# Nanobody design against a Clostridium resolvase HTH domain-containing protein

Target sequence: MNELDQLRKENAELKDEISRLKNRGAGRHNKFNAYQISNMKNARHKGLTYKQIAEIYNCSTSLIHKLINEK

Starting nanobody (VHH): QVQLQESGGGLVQAGGSLRLSCVASGRTISDDVMVWFRQAPGKERKFVAAILGSRTVYAESVKGRFTISRDNAKNTVHLQMNSLKPEDTAVYYCHSFSNYGSGSYWGKGTQVTVSS

Folding the sequences together gives this model.
Amino acid sequence: MNELDQLRKENAELKDEISRLKNRGAGRHNKFNAYQISNMKNARHKGLTYKQIAEIYNCSTSLIHKLINEK
Amino acid sequence: QVQLQESGGGLVQAGGSLRLSCVASGRTISDDVMVWFRQAPGKERKFVAAILGSRTVYAESVKGRFTISRDNAKNTVHLQMNSLKPEDTAVYYCHSFSNYGSGSYWGKGTQVTVSS
Repeated sequence: MNELDQLRKENAELKDEISRLKNRGAGRHNKFNAYQISNMKNARHKGLTYKQIAEIYNCSTSLIHKLINEK
Repeated sequence: QVQLQESGGGLVQAGGSLRLSCVASGRTISDDVMVWFRQAPGKERKFVAAILGSRTVYAESVKGRFTISRDNAKNTVHLQMNSLKPEDTAVYYCHSFSNYGSGSYWGKGTQVTVSS
């Protein structure tokens, strides 16, 4: 694993943990990091359906639609 | 540098089976979404199957015939292809979406030819 990929993985994990800590007591907030959302957009562009993307990421089709179309 | 290397393609009669492998180097793929695409002559690349962790999803045209799997100890993804049809003839590409880095990566492809 190259050092840049390792640092990016750690950065994404830390950002997710910070988000969870900020939102404790209010329930779950955002379970996908920015790289995962970018990959959902890329997968849609490459021809996967919203349903297929939702199945692979284990979430609702509505959430995938929202995440892909969010600016 | 991430490299994906497909293997296991070849010529097979309709009804036969092949097992494709995609070995990754330069990065551990256990957290990636790994995808098989295929491209028939003169056509665009089309989705075949994807895996993330233990979750799998398939194109409708291959459901029940193809099985995607992952061997994290060998940094490898497989595509078991059963009940092959001439319509499955294509170059099969392995593709990764990294969950912690920008970019996506393609293998060079492996030819699968199914004769009647």

The site on this Clostridium helix-turn-helix protein was mostly helical. The nanobody's CDR2 lay against target Q52 and E55 through N58, while CDR3 reached target K9, N39, N42, A43 and K46. Framework residues F37, F47 and W106 together covered target K46, L48 and Q52.

All structures and binding effects described here were computed, and none was measured. Numbering is sequential along each chain rather than by an antibody scheme, and residues are the nanobody's unless marked as the target's. Each design was made from, and compared with, the running best.

## Design 1

L52→R was predicted to bind more tightly and became the running best. In CDR2, arginine lay against target I56 and Y57 as leucine had, while F97 lost contact with target K46. Arginine's long aliphatic stem can stand in for leucine, but these contacts do not explain the gain.

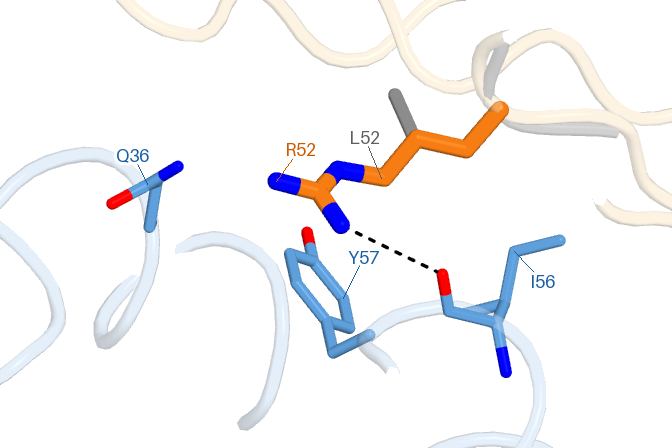
L52→R near target Q36, I56 and Y57, with the old side chain gray, the new one orange and target residues blue. Here and below, any dashes link polar atoms that lie close in one sampled model; the text counts only contacts that most of the models share.

## Design 2

With F97→W, G101→L and S104→I in CDR3, predicted affinity fell. The nanobody shifted: W97 kept target N39 and A43 but lost target N42, and H95 came off target K46. L101 and I104 only grazed the surface, so the added hydrophobic bulk probably found little to bury against.

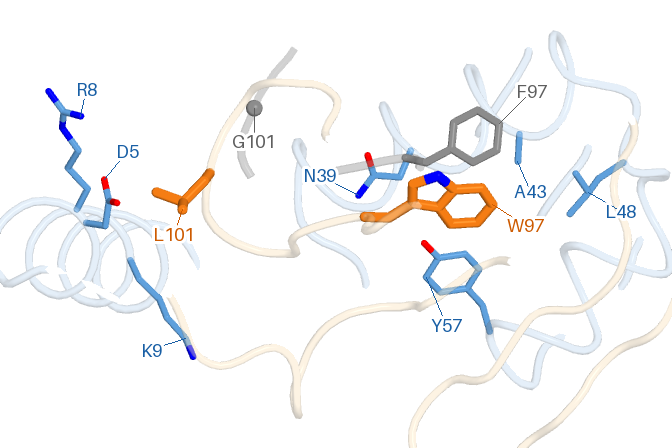
F97→W and G101→L with target D5, R8, K9, N39, A43, L48 and Y57.

## Design 3

G101→N left predicted affinity about the same and was not kept. Like glycine, asparagine only brushed target Y35, suggesting a peripheral CDR3 position.

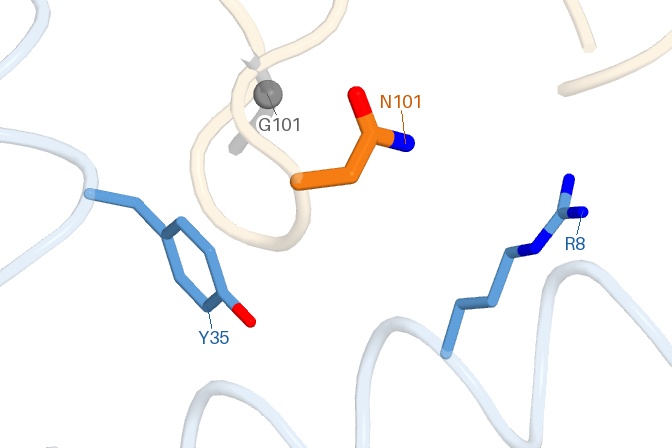
G101→N beside target R8 and Y35.

## Design 4

T56→I, V57→I and S102→A together were inferior by the score. In CDR2, I57 met target Q52, E55 and I56 just as valine had, and positions 56 and 102 stayed marginal. In CDR3, N99 lost its backbone hydrogen bond to target N33 and its contact with target Q36, which may account for the decline.

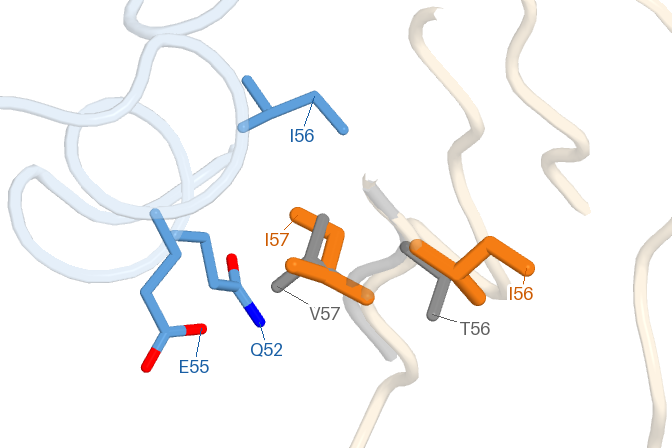
V57→I and T56→I near target Q52, E55 and I56.

## Design 5

V57→Q alone brought a large predicted loss. Glutamine touched the same target residues, Q52, E55 and I56, and V33 even gained contact with target I56, so the contacts give no clear cause. A longer, polar side chain may be costly to bury here.

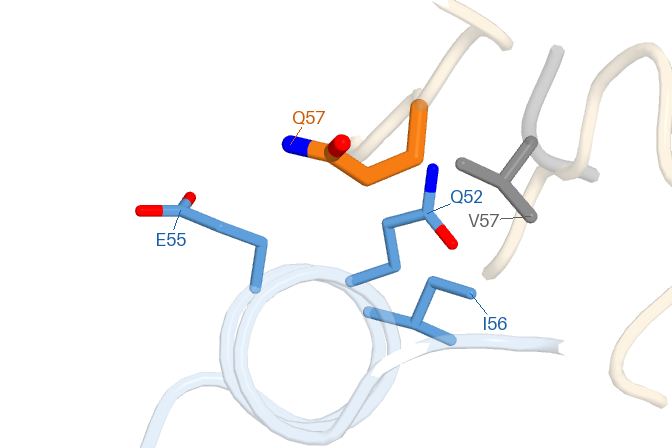
V57→Q facing target Q52, E55 and I56.

## Design 6

The combination of R55→H, V57→A and F97→M was predicted to bind better and became the running best. H55 stayed against target I56 and N58 but lacked arginine's hydrogen bond to the latter. A57 gave up target E55, and M97 kept target N39 while releasing target N42 and A43. Smaller side chains may have eased the fit, though no single mutation can be credited.

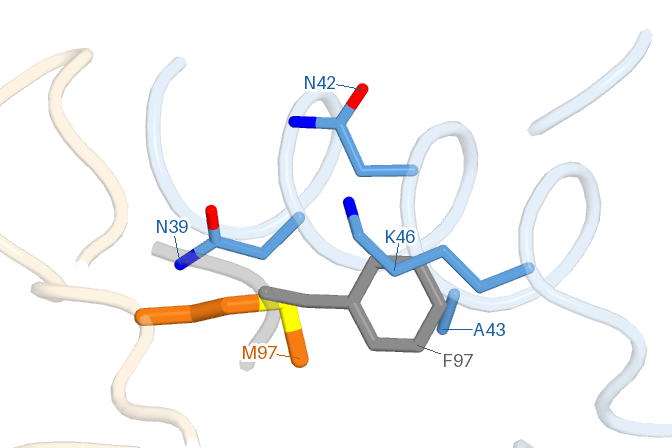
F97→M with target N39, N42, A43 and K46.

## Design 7

Predicted affinity fell sharply with R27→K, T28→I, A57→P and Y100→H. Proline traded target Q52 for target E55, and neighboring Y58 lost its backbone hydrogen bond to target Q52, perhaps because proline constrained the backbone. H100 lost tyrosine's contacts with target K9 and A12. The two CDR1 positions had no stable contact before or after.

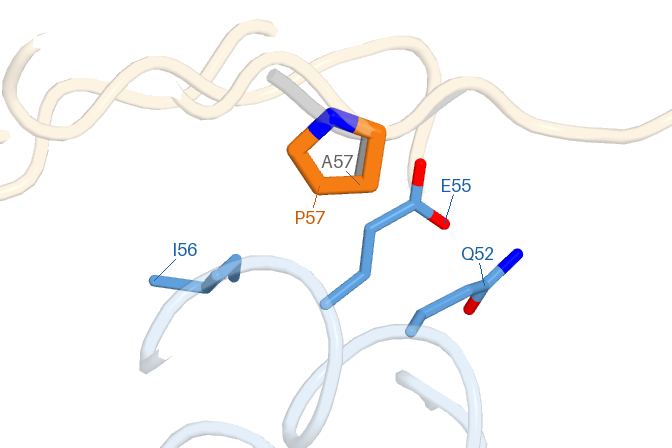
A57→P near target Q52, E55 and I56, with the old binder laid onto the new pose.

## Design 8

A design carrying R27→Y, R52→E, M97→L and G101→N was predicted to bind far more weakly. R52 had rested on target I56 and Y57 and hydrogen-bonded to the backbone of target I56. Glutamate, which cannot donate such a bond, only skimmed the target. The nanobody shifted, L97 moved to target N42, A43 and K46, and Y58 lost its bond to target Q52. The charge reversal is a plausible cause but was not tested alone.

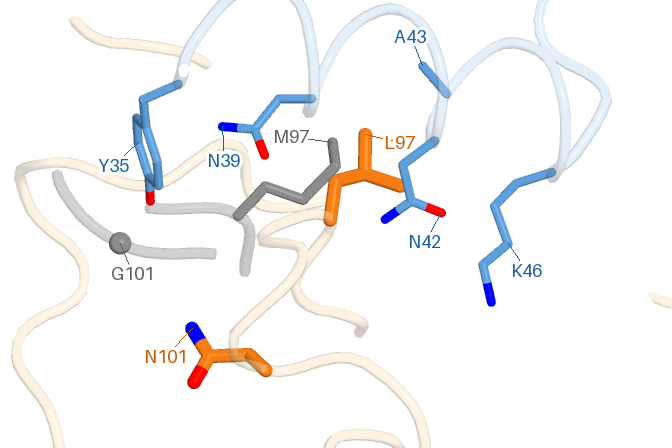
M97→L and G101→N with target Y35, N39, N42, A43 and K46.

## Design 9

A50→L, S98→D, N99→K and G101→I were far inferior by the score. Previously, A50 had sat against target I56, while S98 and N99 made backbone hydrogen bonds to target N39 and N33, respectively. The variant could not be placed reliably, so its contacts are unknown.

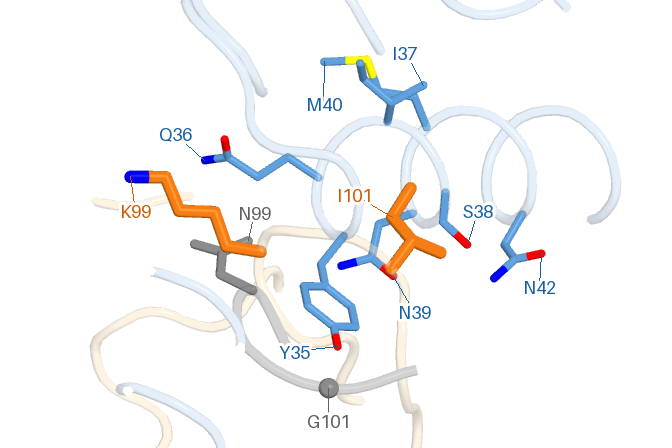
N99→K and G101→I, laid onto the earlier design's pose, near target Y35 through M40 and N42.

## Design 10

Y58→L made no clear difference to predicted binding and was dropped. The backbone hydrogen bond from this CDR2 position to target Q52 gave way to a glancing contact, suggesting that neither the bond nor the ring was essential.

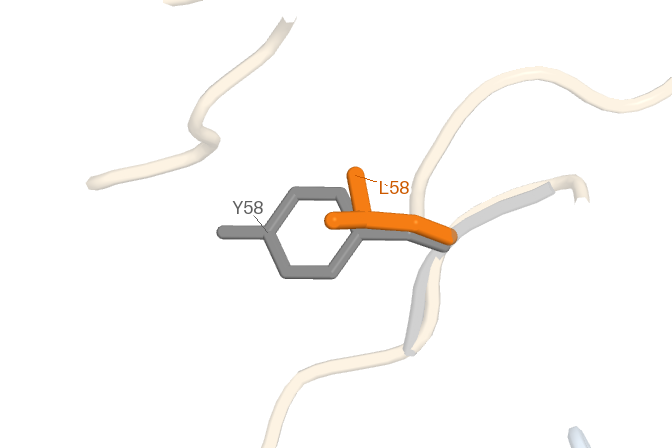
Y58→L, with no target residue close enough to be drawn.

## Design 11

S104→D was about level with the running best by the score and was not adopted. Serine had no stable partner, whereas aspartate formed a salt bridge with target K46. In CDR1, D31 also paired with target K9, and T28 reached target M1. The cost of stripping water from charged groups may have offset these additions.

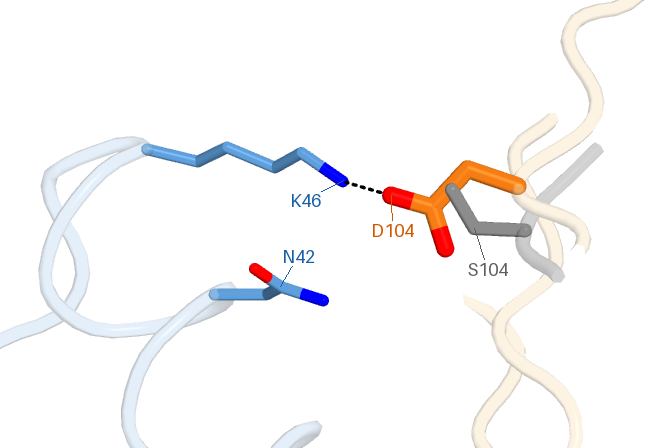
S104→D beside target N42 and K46.

## Design 12

Predicted affinity held roughly steady with T56→N, Y58→H, Y100→Q and Y105→Q, and none was kept. H58 lost the backbone bond to target Q52, and Q100 lost tyrosine's packing against target K9 and A12. Position 56 remained marginal and position 105 unengaged. These tyrosines therefore seemed to contribute little.

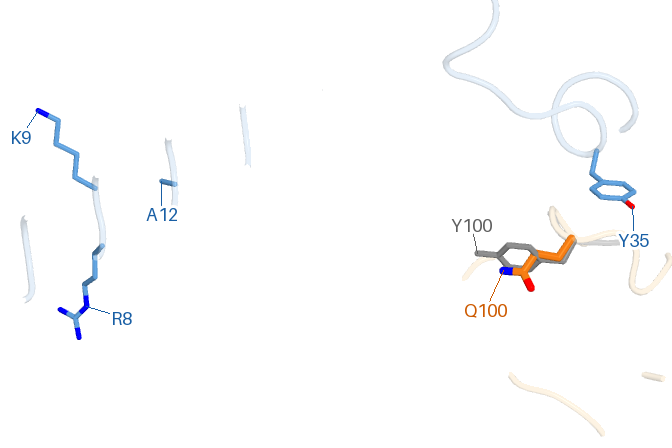
Y100→Q with target R8, K9, A12 and Y35.

## Design 13

S98→D, N99→E, G101→N and S104→D produced a predicted gain, and this more acidic CDR3 joined the running best. D98 preserved the backbone bond to target N39. E99 kept asparagine's contacts with target N33 and Q36 and also reached target Y57, adding packing and a hydrogen bond. D104 formed a salt bridge with target K46, which gained a hydrogen bond from H95 too. N101 stayed peripheral. Since G101→N and S104→D had each been neutral alone, the gain may have come from position 98, position 99 or the combination.

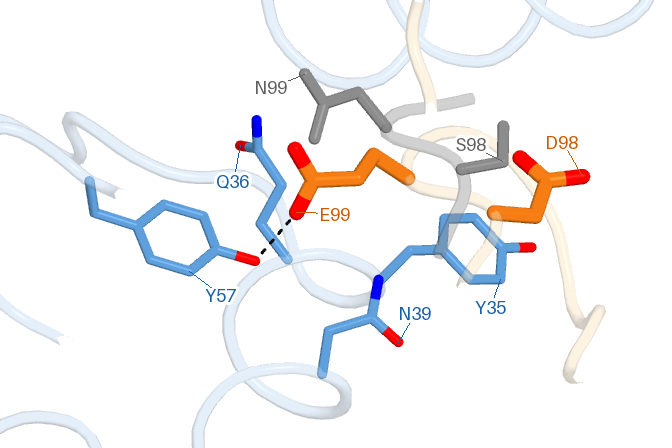
N99→E and S98→D near target Y35, Q36, N39 and Y57.

## Design 14

D31→N, R52→G, A57→R and Y58→Q led to a large predicted loss. No dependable model of the complex emerged. The mutations removed the charge that had paired D31 with target K9, deleted the arginine lying on target I56 and Y57, and put a long side chain where A57 had met target Q52. Any of these could have contributed.

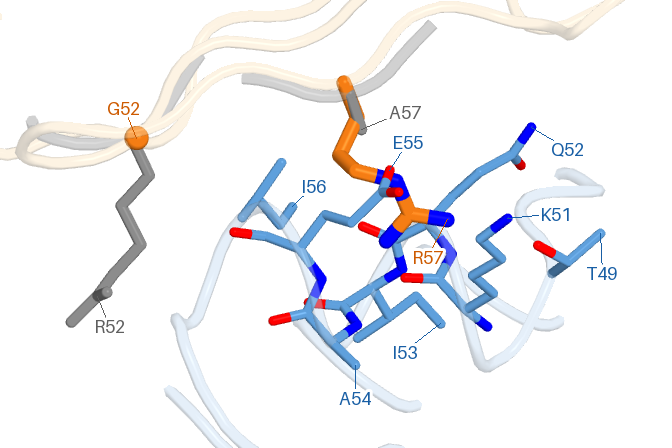
A57→R and R52→G, laid onto the earlier design's pose, near target T49 and K51 through I56.

## Design 15

The single reversion E99→N was predicted to bind worse. Asparagine hydrogen-bonded to target Q36 but lost the backbone bond to target N33 and the contacts with target Y57. This supports a role for glutamate in design 13, probably because its extra length lets it accept a hydrogen bond from the tyrosine hydroxyl.

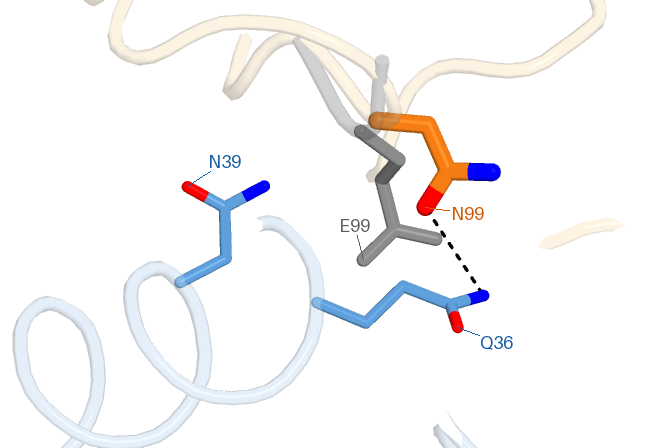
E99→N near target Q36 and N39, with the old binder laid onto the new pose.

## Design 16

With R27→D, R52→P, A57→L and Y100→F, predicted affinity fell steeply. The variant had no trustworthy pose to explain why. Removing the positive charge of R27 near target R8 might have relieved repulsion, but proline could not reproduce arginine's bond to target I56, and leucine may have crowded target Q52.

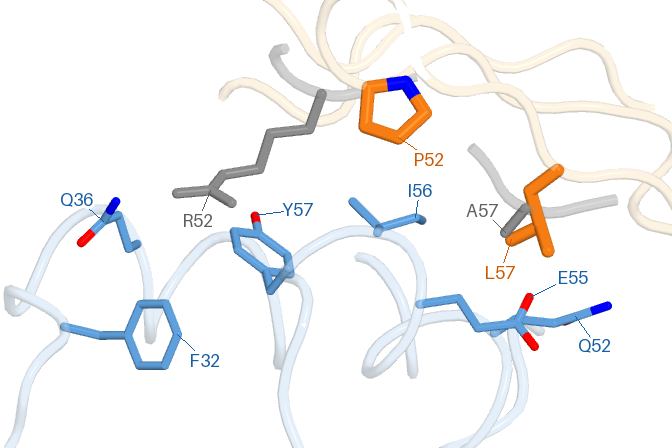
A57→L and R52→P with target F32, Q36, Q52, E55, I56 and Y57.

## Design 17

M97→S was predicted to bind about as well and was not retained. Serine only brushed target N39, where methionine had packed, and H95 lost its hydrogen bond to target K46. Bulk at this CDR3 position appeared unnecessary.

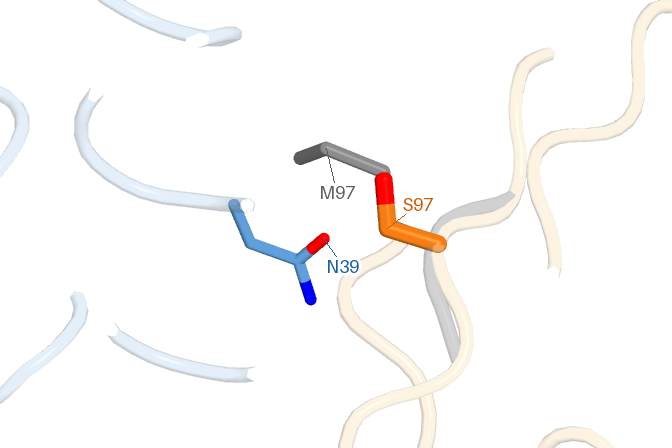
M97→S beside target N39, with the old binder laid onto the new pose.

## Design 18

D104→E gave neither a clear predicted gain nor a loss, so aspartate stayed. Both acids formed the salt bridge with target K46, whose flexible side chain can presumably accommodate either length. Y100 lost contact with target A12 at no evident cost.

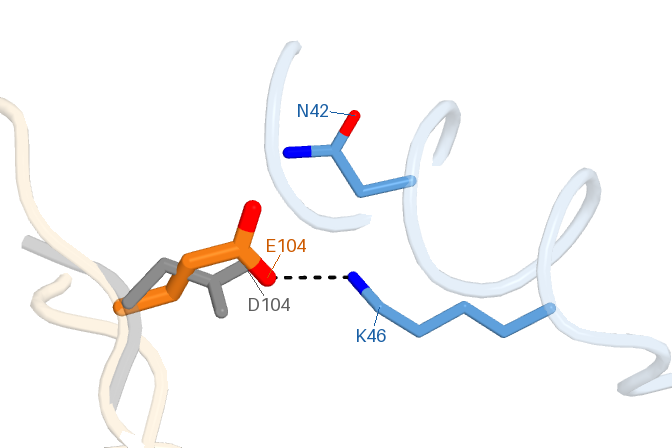
D104→E beside target N42 and K46.

## The final design

Design 13 was the overall best, with a confidently modelled interface and far better predicted binding than the start. It carried L52→R, R55→H, V57→A, F97→M, S98→D, N99→E, G101→N and S104→D.

Final sequence: QVQLQESGGGLVQAGGSLRLSCVASGRTISDDVMVWFRQAPGKERKFVAAIRGSHTAYAESVKGRFTISRDNAKNTVHLQMNSLKPEDTAVYYCHSMDEYNSGDYWGKGTQVTVSS

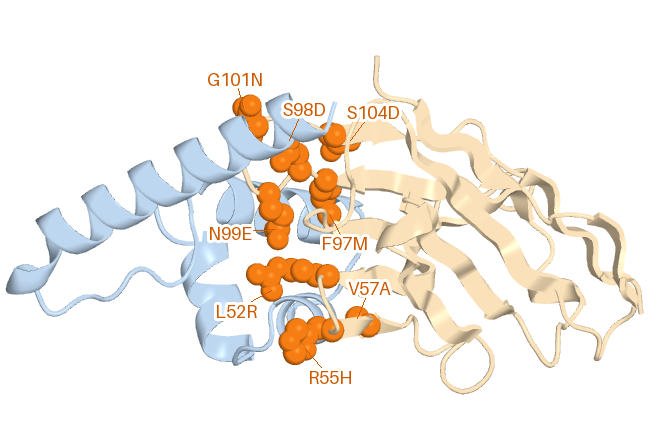
The whole final complex, with the target pale blue, the binder pale orange and side chains that differ from the start as orange spheres.

## What this target wants

The predictions favored arginine at 52, against target I56 and Y57, and glutamate at 99, reaching target Q36 and Y57. Single mutations supported both choices. They also favored a small residue at 57, facing target Q52. The aromatic framework residues F37, F47 and W106 stayed around target K46 and L48 but were never varied.

Other positions were more forgiving. Position 97 accepted methionine or serine, the tyrosines at 58 and 100 were replaceable, and either acid at 104 paired with target K46, although adding that salt bridge alone brought no predicted gain.

The predictions argued against glutamine at 57. Less certainly, because these mutations came only in groups, they also disfavored proline or other large residues at 57, glutamate, glycine or proline at 52, and bulky hydrophobic residues at 101.